Target, a RapA2 cadherin-like domain-containing protein from Pseudomonadota: MTVTITGTNDVPVIGGVASGAVTEDASAPNLSTGGALTIADVDAGQSSFAAQASTGGSNGYGSFTLAADGSWSYTADNSQAAIQQLATGQTISDSFTAVSSDGTASQVVTVTITQVKRSVTASRQCRPTERPARW

Starting nanobody (numbered sequentially, not by an antibody scheme): ELQLVESGGGLVQAGGSLTVSCAASGDTSNIRRMGWSRQAPGKERELVAEILKSGSTLYADTVKGRFTISRDNAKNTLYLQMNSLKPEDTAMYYCAANTARYNIGPEEHWGQGTQVTVSG

Modelled complex:
């Protein structure tokens, strides 16, 4: 064999941002985050994703979108009690699988929702370079 | 369509135990997680416990150590074992299932509720 399987089908290599994090914000109606995956084919012929207009997350907290260019987004309804009742340091997650347009490569994208602070509205030290978070 | 039916509520003395159940029927294949929420008169509904398809669990701080959520996948039945019950646990207990389907996104389904009353 040779190597010249012009193998248009060397499996594309997926990279980029395959994870996201959202800090719970009690004042927001929705939590959202996003990122961009990259995709490269050594033969340069297959460098797109199968778009997903809406895909429910693996744990049912929210939903993902994926554009053909690898741009993805995640949105979860912040009114869910599981999100609202997160304790400091507690994490929940959702994920989906991005798939190349030819179906040969895939990447799991995972979003975590984390409570790292209970509230920033109690910050009384307004420094010149910082502003209170909006609630 | 997905249907959730709770049962097992009743009157129990403070310090006692009770198990409530939720039978899921219909289109159960898209369930990603299930849980119990409760609503006392005049209060907002609050999450009590949740169990993921993976078996991982989450509990409200007010019930940790006293309540145990479990699921029998063969029977599509969700359980909540409640021990060391207090009068403040008195509420209507609702089963919920969160689904995710192609091109619809997450949906939340609720049962009719079962009343738990803790006296004493």
């Amino acid at each position: 064999m040779t190597v010249t399987i012009t193998g248009t089908n060397d499996v594309p290599v997926i990279g980029g941002v395959a994870s996201g994090a959202v800090t719970e914000d009690a004042s927001a109606p929705n939590l959202s985050t996003g990122g961009a995956l990259t995709i490269a084919d050594v033969d340069a012929g297959q460098s797109s994703f199968a778009a997903q207009a809406s895909t429910g997350g693996s744990n049912g907290y929210g939903s993902f979108t994926l554009a053909a260019d690898g741009s993805w987004s995640y949105t979860a309804d912040n009114s869910q009690a599981a999100i609202q009742q997160l304790a400091t340091g507690q994490t929940i997650s959702d994920s989906f699988t991005a798939v190349s347009s030819d179906g040969t490569a895939s990447q799991v994208v995972t979003v975590t929702i984390t409570q790292v602070k209970r509230s920033v509205t109690a910050s009384r030290q307004c420094r010149p370079t910082e502003r209170p978070a909006r609630w | 369509e997905l249907q959730l039916v709770e049962s097992g509520g009743g009157l129990v003395q403070a310090g006692g135990s009770l198990t409530v159940s939720c039978a899921a029927s219909g289109d159960t294949s898209n369930i990603r997680r299930m849980g119990w929420s409760r609503q006392a008169p005049g209060k907002e509904r609050e999450l009590v416990a949740e169990i993921l398809k993976s078996g991982s669990t989450l509990y409200a701080d007010t019930v940790k150590g006293r309540f145990t959520i479990s699921r029998d996948n063969a029977k599509n039945t969700l359980y909540l074992q409640m021990n060391s019950l207090k009068p403040e646990d008195t509420a209507m207990y609702y089963c919920a299932a969160n689904t995710a389907r192609y091109n619809i996104g997450p949906e939340e389904h609720w049962g009719q509720g079962t009343q738990v009353t803790v006296s004493g």

All structures were modelled rather than measured, so every effect on binding should be read as a prediction.

## Mutant 1

The replacements Arg33→Met/Glu50→Leu lowered predicted affinity relative to the starting nanobody, which remained the parent (the best design so far). In the parent, binder Arg33 in CDR1 hydrogen-bonded to target Gln80 and the backbone of Asn59 and Gly60, and lay against Tyr61. Binder Glu50 in CDR2 hydrogen-bonded to the same tyrosine. The mutant could not be placed reliably, but its nonpolar side chains probably gave up this network.

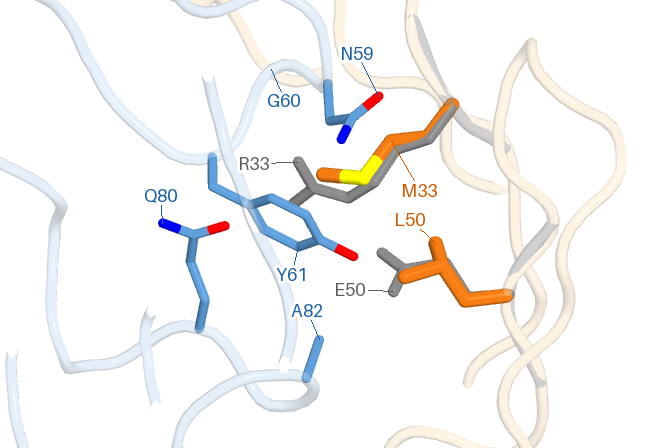
Arg33→Met/Glu50→Leu overlaid on the parent's pose, with old side chains gray, new ones orange, and target residues, including Asn59, Gly60, Tyr61 and Gln80, blue. Dashes in these pictures mark polar contacts in a single prediction; the text goes by what most predictions agree on, which may be fewer bonds.

## Mutant 2

With Arg33→Ile/Ala100→Val, predicted affinity fell. No dependable binding geometry emerged. Isoleucine cannot form arginine's side-chain hydrogen bonds, and valine may have crowded target Gly56, where Ala100 of CDR3 had rested. Either change could have been responsible.

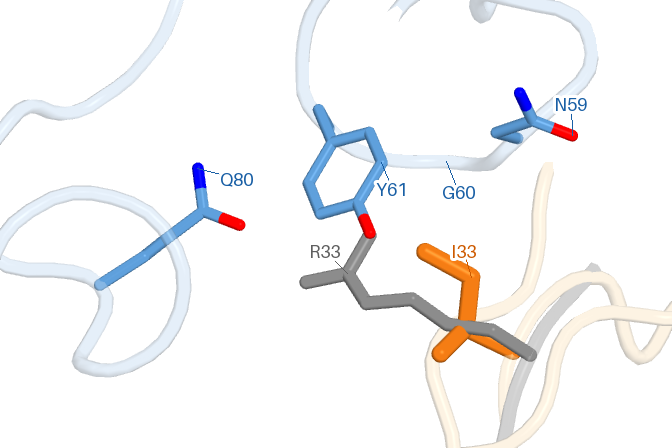
Arg33→Ile overlaid on the parent's pose, with target Asn59, Gly60, Tyr61 and Gln80.

## Mutant 3

Arg32→Tyr/Gly105→Thr reduced predicted affinity. In the parent, binder Arg32 in CDR1 lay along target Ser58, Asn59 and Gly60, while Gly105 in CDR3 only grazed target Ser54. A rigid ring may follow this target loop less easily than a flexible arginine, although the mutant's placement was too uncertain to tell.

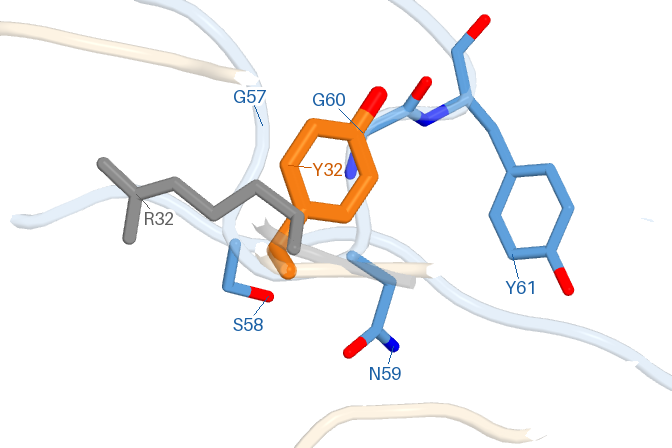
Arg32→Tyr overlaid on the parent's pose, beside target residues Gly57 to Tyr61.

## Mutant 4

The CDR3 pair Gly105→Asn/Pro106→Ser brought a fall in predicted affinity. Binder Pro106 had sat against target Gly62 and Ser63, and serine would offer less nonpolar surface and less backbone restraint. Without a reliable model of the complex, the new contacts were unknown.

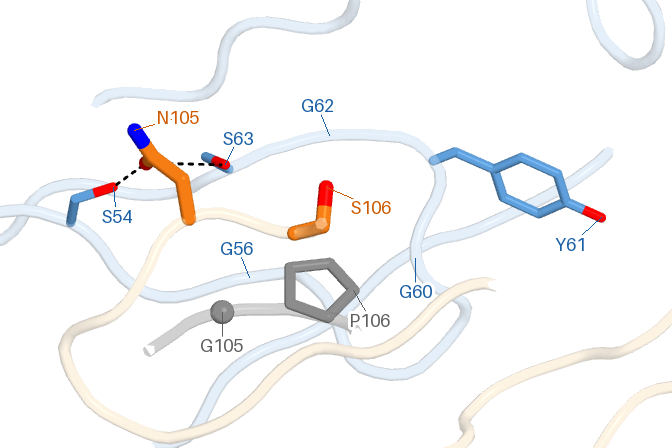
Gly105→Asn/Pro106→Ser, with target residues including Ser54, Gly62 and Ser63.

## Mutant 5

With Tyr102→Ile/Gly105→Pro, both in CDR3, predicted affinity rose, and this mutant became the parent. Binder Tyr102 had made no consistent contact, whereas Ile102 packed against target Gln52. Binder Pro105, like the glycine before it, only brushed target Ser54.

The nanobody also shifted on the target. Its Asn103 gained packing against target Gln52, a hydrogen bond to the backbone of Ala53, and another through its own backbone to Thr55. Binder Arg32 lost contact with target Gly60. A compact isoleucine and a stiffening proline may have seated CDR3 better, but their contributions were not separated.

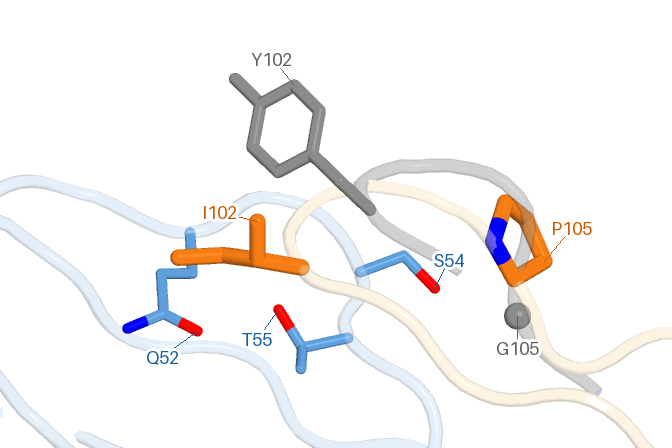
Tyr102→Ile/Gly105→Pro, with the previous binder overlaid on the new pose near target Gln52, Ser54 and Thr55.

## Mutant 6

Ile102→Arg/Ile104→Tyr caused a large fall in predicted affinity. In the parent, binder Ile102 lay against target Gln52, and binder Ile104 formed backbone-to-backbone hydrogen bonds with target Ser54 and Gly56. The larger side chains may have disturbed this close approach, though the mutant gave no trustworthy pose to check.

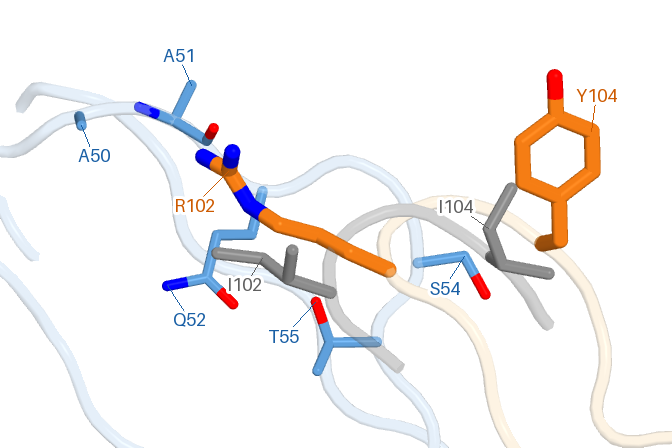
Ile102→Arg/Ile104→Tyr overlaid on the parent's pose, near target Gln52, Ser54 and Thr55.

## Mutant 7

After Arg33→Phe/Ile102→Gln, predicted affinity fell steeply. The mutant's position on the target was unresolved. Phenylalanine might preserve the packing of binder Arg33 against target Tyr61 and Trp135, but not its hydrogen bonds to Asn59, Gly60 and Gln80. The glutamine may also have fitted target Gln52 less well than isoleucine had.

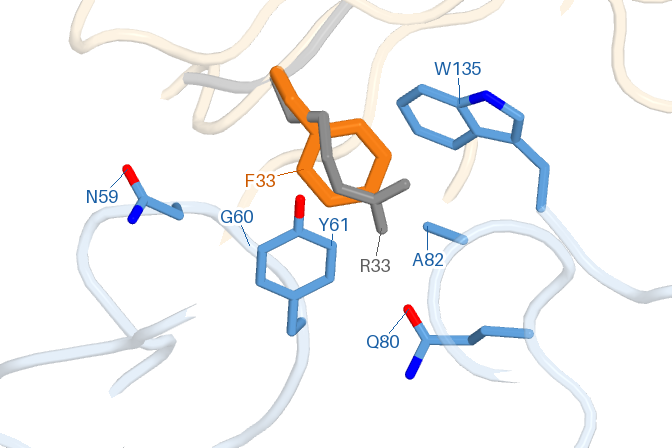
Arg33→Phe overlaid on the parent's pose, with target residues including Asn59, Gly60, Tyr61, Gln80 and Trp135.

## Mutant 8

Met34→Leu/Asn98→Val produced a large rise in predicted affinity, and both replacements were carried forward in the new parent. Binder Asn98 in CDR3 had hydrogen-bonded to the backbone of target Gly60 and touched Trp135. Val98 gave up that bond and packed against both residues. Binder position 34 in CDR1 made only marginal contact with target Trp135 before and after.

Elsewhere, binder Arg101 gained a backbone-to-backbone hydrogen bond with target Gly56, and binder Pro106 reached target Gly60. Binder Leu58 lost its contact with target Ala82, and binder Asn103 its backbone pairing with target Ser54. A nonpolar valine plausibly suited the tryptophan ring better than an amide did, although Leu34 could have contributed through the nanobody's internal packing.

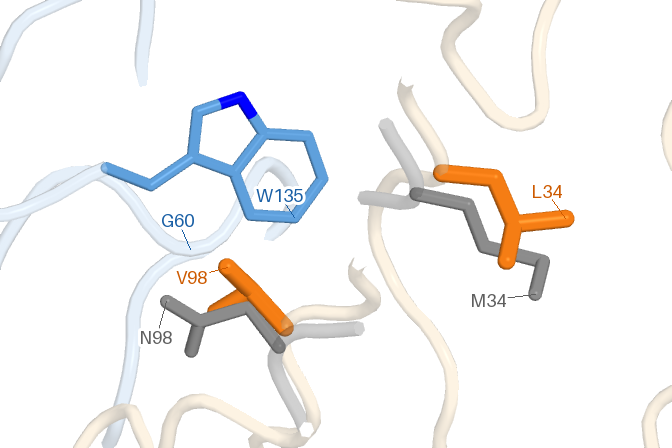
Met34→Leu/Asn98→Val, with target Gly60 and Trp135.

## Mutant 9

For Arg32→Ser/Ile104→Ser, predicted affinity dropped below that of the new parent. Binder Ser32 still touched target Asn59 but no longer reached Ser58, and binder Leu52 lost its contact with Asn59. Binder Ser104 kept the backbone bonds to target Ser54 and Gly56. The binder's Leu58 and Asn103 contacts lost in mutant 8 returned, but apparently did not compensate for the reduced packing.

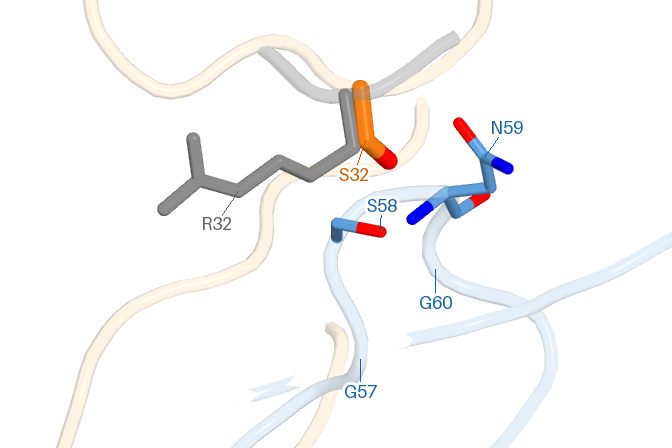
Arg32→Ser, with target Gly57, Ser58, Asn59 and Gly60.

## Mutant 10

Ile102→Tyr/Pro106→Asp sharply lowered predicted affinity. The tyrosine restored a residue that had not engaged the target steadily, in place of one that contacted target Gln52. Binder Pro106 had lain against target Gly56, Gly60 and Gly62, where a charged aspartate would probably be costly to bury. The mutant's own contacts could not be established.

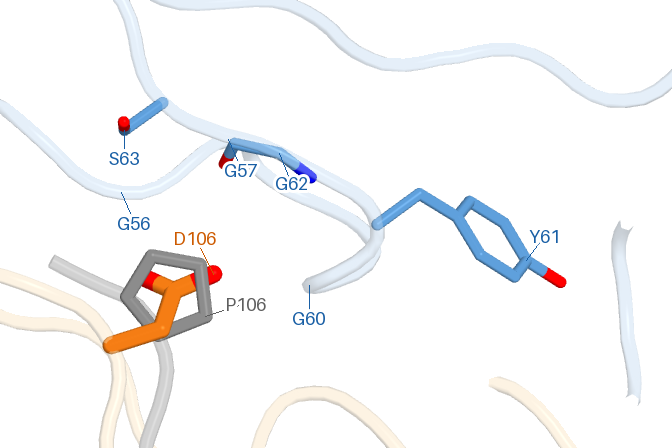
Pro106→Asp, with target residues including Gly56, Gly60 and Gly62.

## Mutant 11

When Leu52→Arg/Pro105→Ser was introduced, predicted affinity fell far below the parent's. No convincing pose was found. Binder Leu52 in CDR2 had rested against target Asn59, and a long, charged arginine may have fitted poorly there. Binder Pro105 only skimmed target Ser54, Gly56 and Ser63, so any cost of the serine more likely involved loop shape.

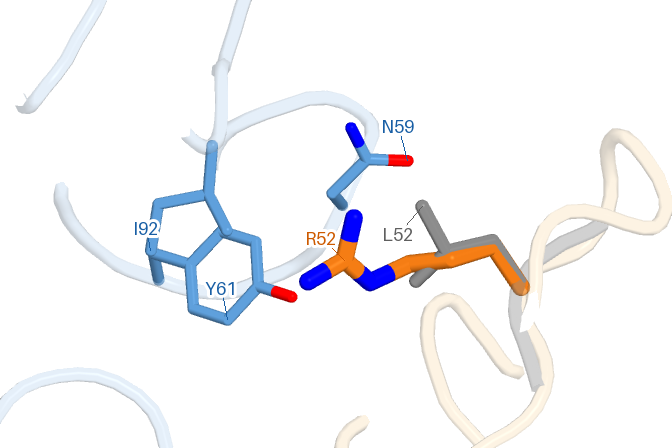
Leu52→Arg overlaid on the parent's pose, with target Asn59, Tyr61 and Ile92.

## Mutant 12

Arg33→Ile/Ala97→Tyr led to a large drop in predicted affinity. Isoleucine removed the group that had hydrogen-bonded to the target backbone at Asn59 and Gly60. Tyrosine added considerable bulk where Ala97 of CDR3 had scarcely reached target Trp135. Both were plausible causes, but the complex could not be modelled with confidence.

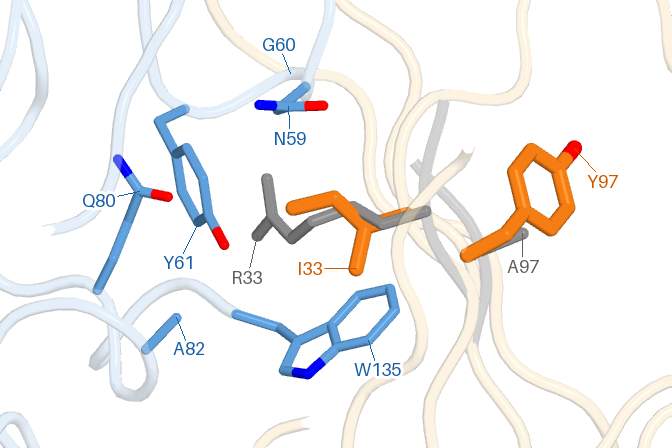
Arg33→Ile/Ala97→Tyr overlaid on the parent's pose, with target residues including Asn59, Gly60, Tyr61 and Trp135.

## Mutant 13

With Ile102→Pro/Ile104→Tyr, predicted affinity fell sharply. Binder Tyr104 retained the backbone bonds to target Ser54 and Gly56, but binder Pro102 lost the packing against target Gln52 and only grazed Thr55. Hydrogen bonds also disappeared between binder Arg101 and target Gly56, and between binder Asn103 and target Ala53. These losses suggested that the replacements had distorted the neighbouring stretch of CDR3.

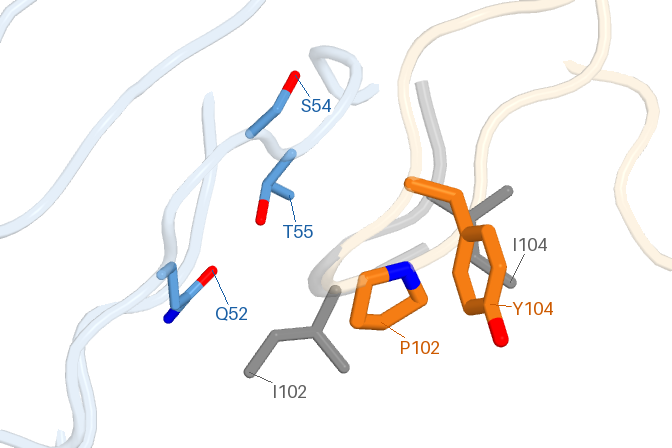
Ile102→Pro/Ile104→Tyr, with target Gln52, Ser54 and Thr55.

## Mutant 14

The CDR3 replacements Ala100→Leu/Glu108→Ile greatly reduced predicted affinity. Binder Glu108 had packed against target Arg134 and Trp135 and hydrogen-bonded to the latter's backbone, which an isoleucine side chain cannot do. Leucine may also have been too large beside target Gly56. The mutant's binding geometry remained uncertain.

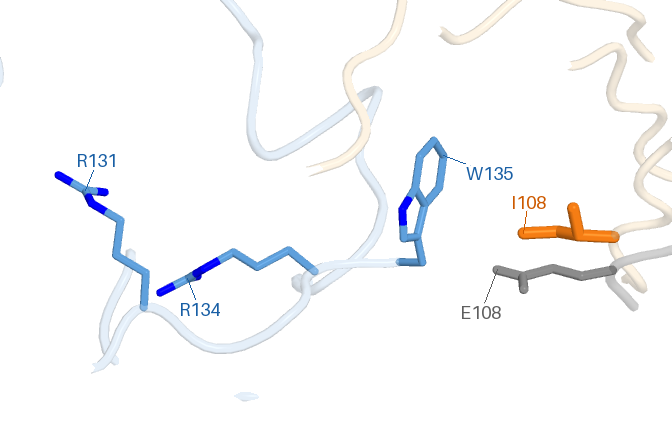
Glu108→Ile, with target Arg131, Arg134 and Trp135.

## Mutant 15

Following Arg32→Trp/Pro105→Val, predicted affinity dropped steeply. Binder Arg32 had lain against target Ser58 and Asn59, a polar surface that may accommodate a bulky ring poorly. Valine may have loosened CDR3 at a position with little direct contact. No reliable pose was available to test either explanation.

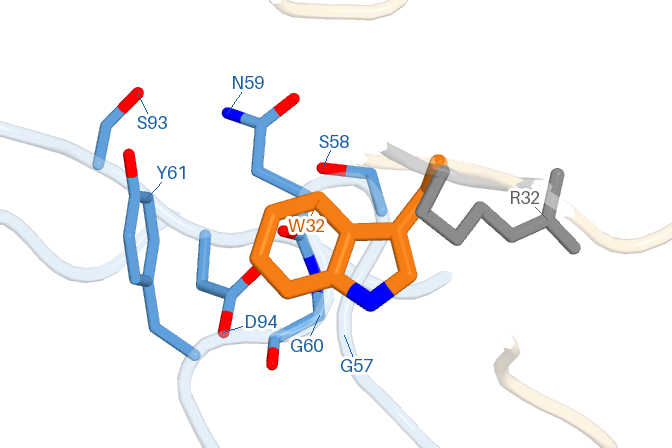
Arg32→Trp overlaid on the parent's pose, with target residues including Ser58, Asn59 and Gly60.

## Final design and target preferences

The best design was mutant 8, which carried Met34→Leu/Asn98→Val/Tyr102→Ile/Gly105→Pro. Its interface was modelled with confidence, and its predicted affinity was far above that of the starting nanobody.

Final sequence: ELQLVESGGGLVQAGGSLTVSCAASGDTSNIRRLGWSRQAPGKERELVAEILKSGSTLYADTVKGRFTISRDNAKNTLYLQMNSLKPEDTAMYYCAAVTARINIPPEEHWGQGTQVTVSG

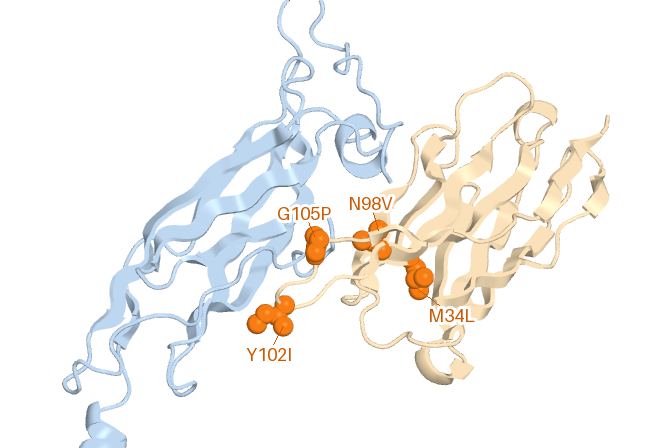
The final complex, with the target pale blue, the binder pale orange and side chains that differ from the start as orange spheres.

The predictions favored a binder that followed the target's glycine-rich loop from Gln52 to Gly62 and hydrogen-bonded to its backbone. Binder Arg33 and Asn103 did so through their side chains, and Arg101 and Ile104 through their main chains. Binder Glu50 bonded to target Tyr61, while binder Arg32 and Leu52 flanked target Asn59. Target Trp135 provided another anchor, surrounded by binder Leu47, Ala96, Val98, Glu108 and Trp110, with framework Leu47 also engaging target helix residues Ala81, Ala82 and Gln85.

The favored binder side chains were arginine at 32 and 33, glutamate at 50 and 108, aliphatic residues at 34, 52, 98 and 102, a small alanine at 100, and proline at 105 and 106. Because replacements came in pairs, each preference remained an inference. The predictions argued against nonpolar residues at 33, 50 and 108, aromatic rings at 32, 102 and 104, added bulk at 97 and 100, and new charges at 52, 102 and 106.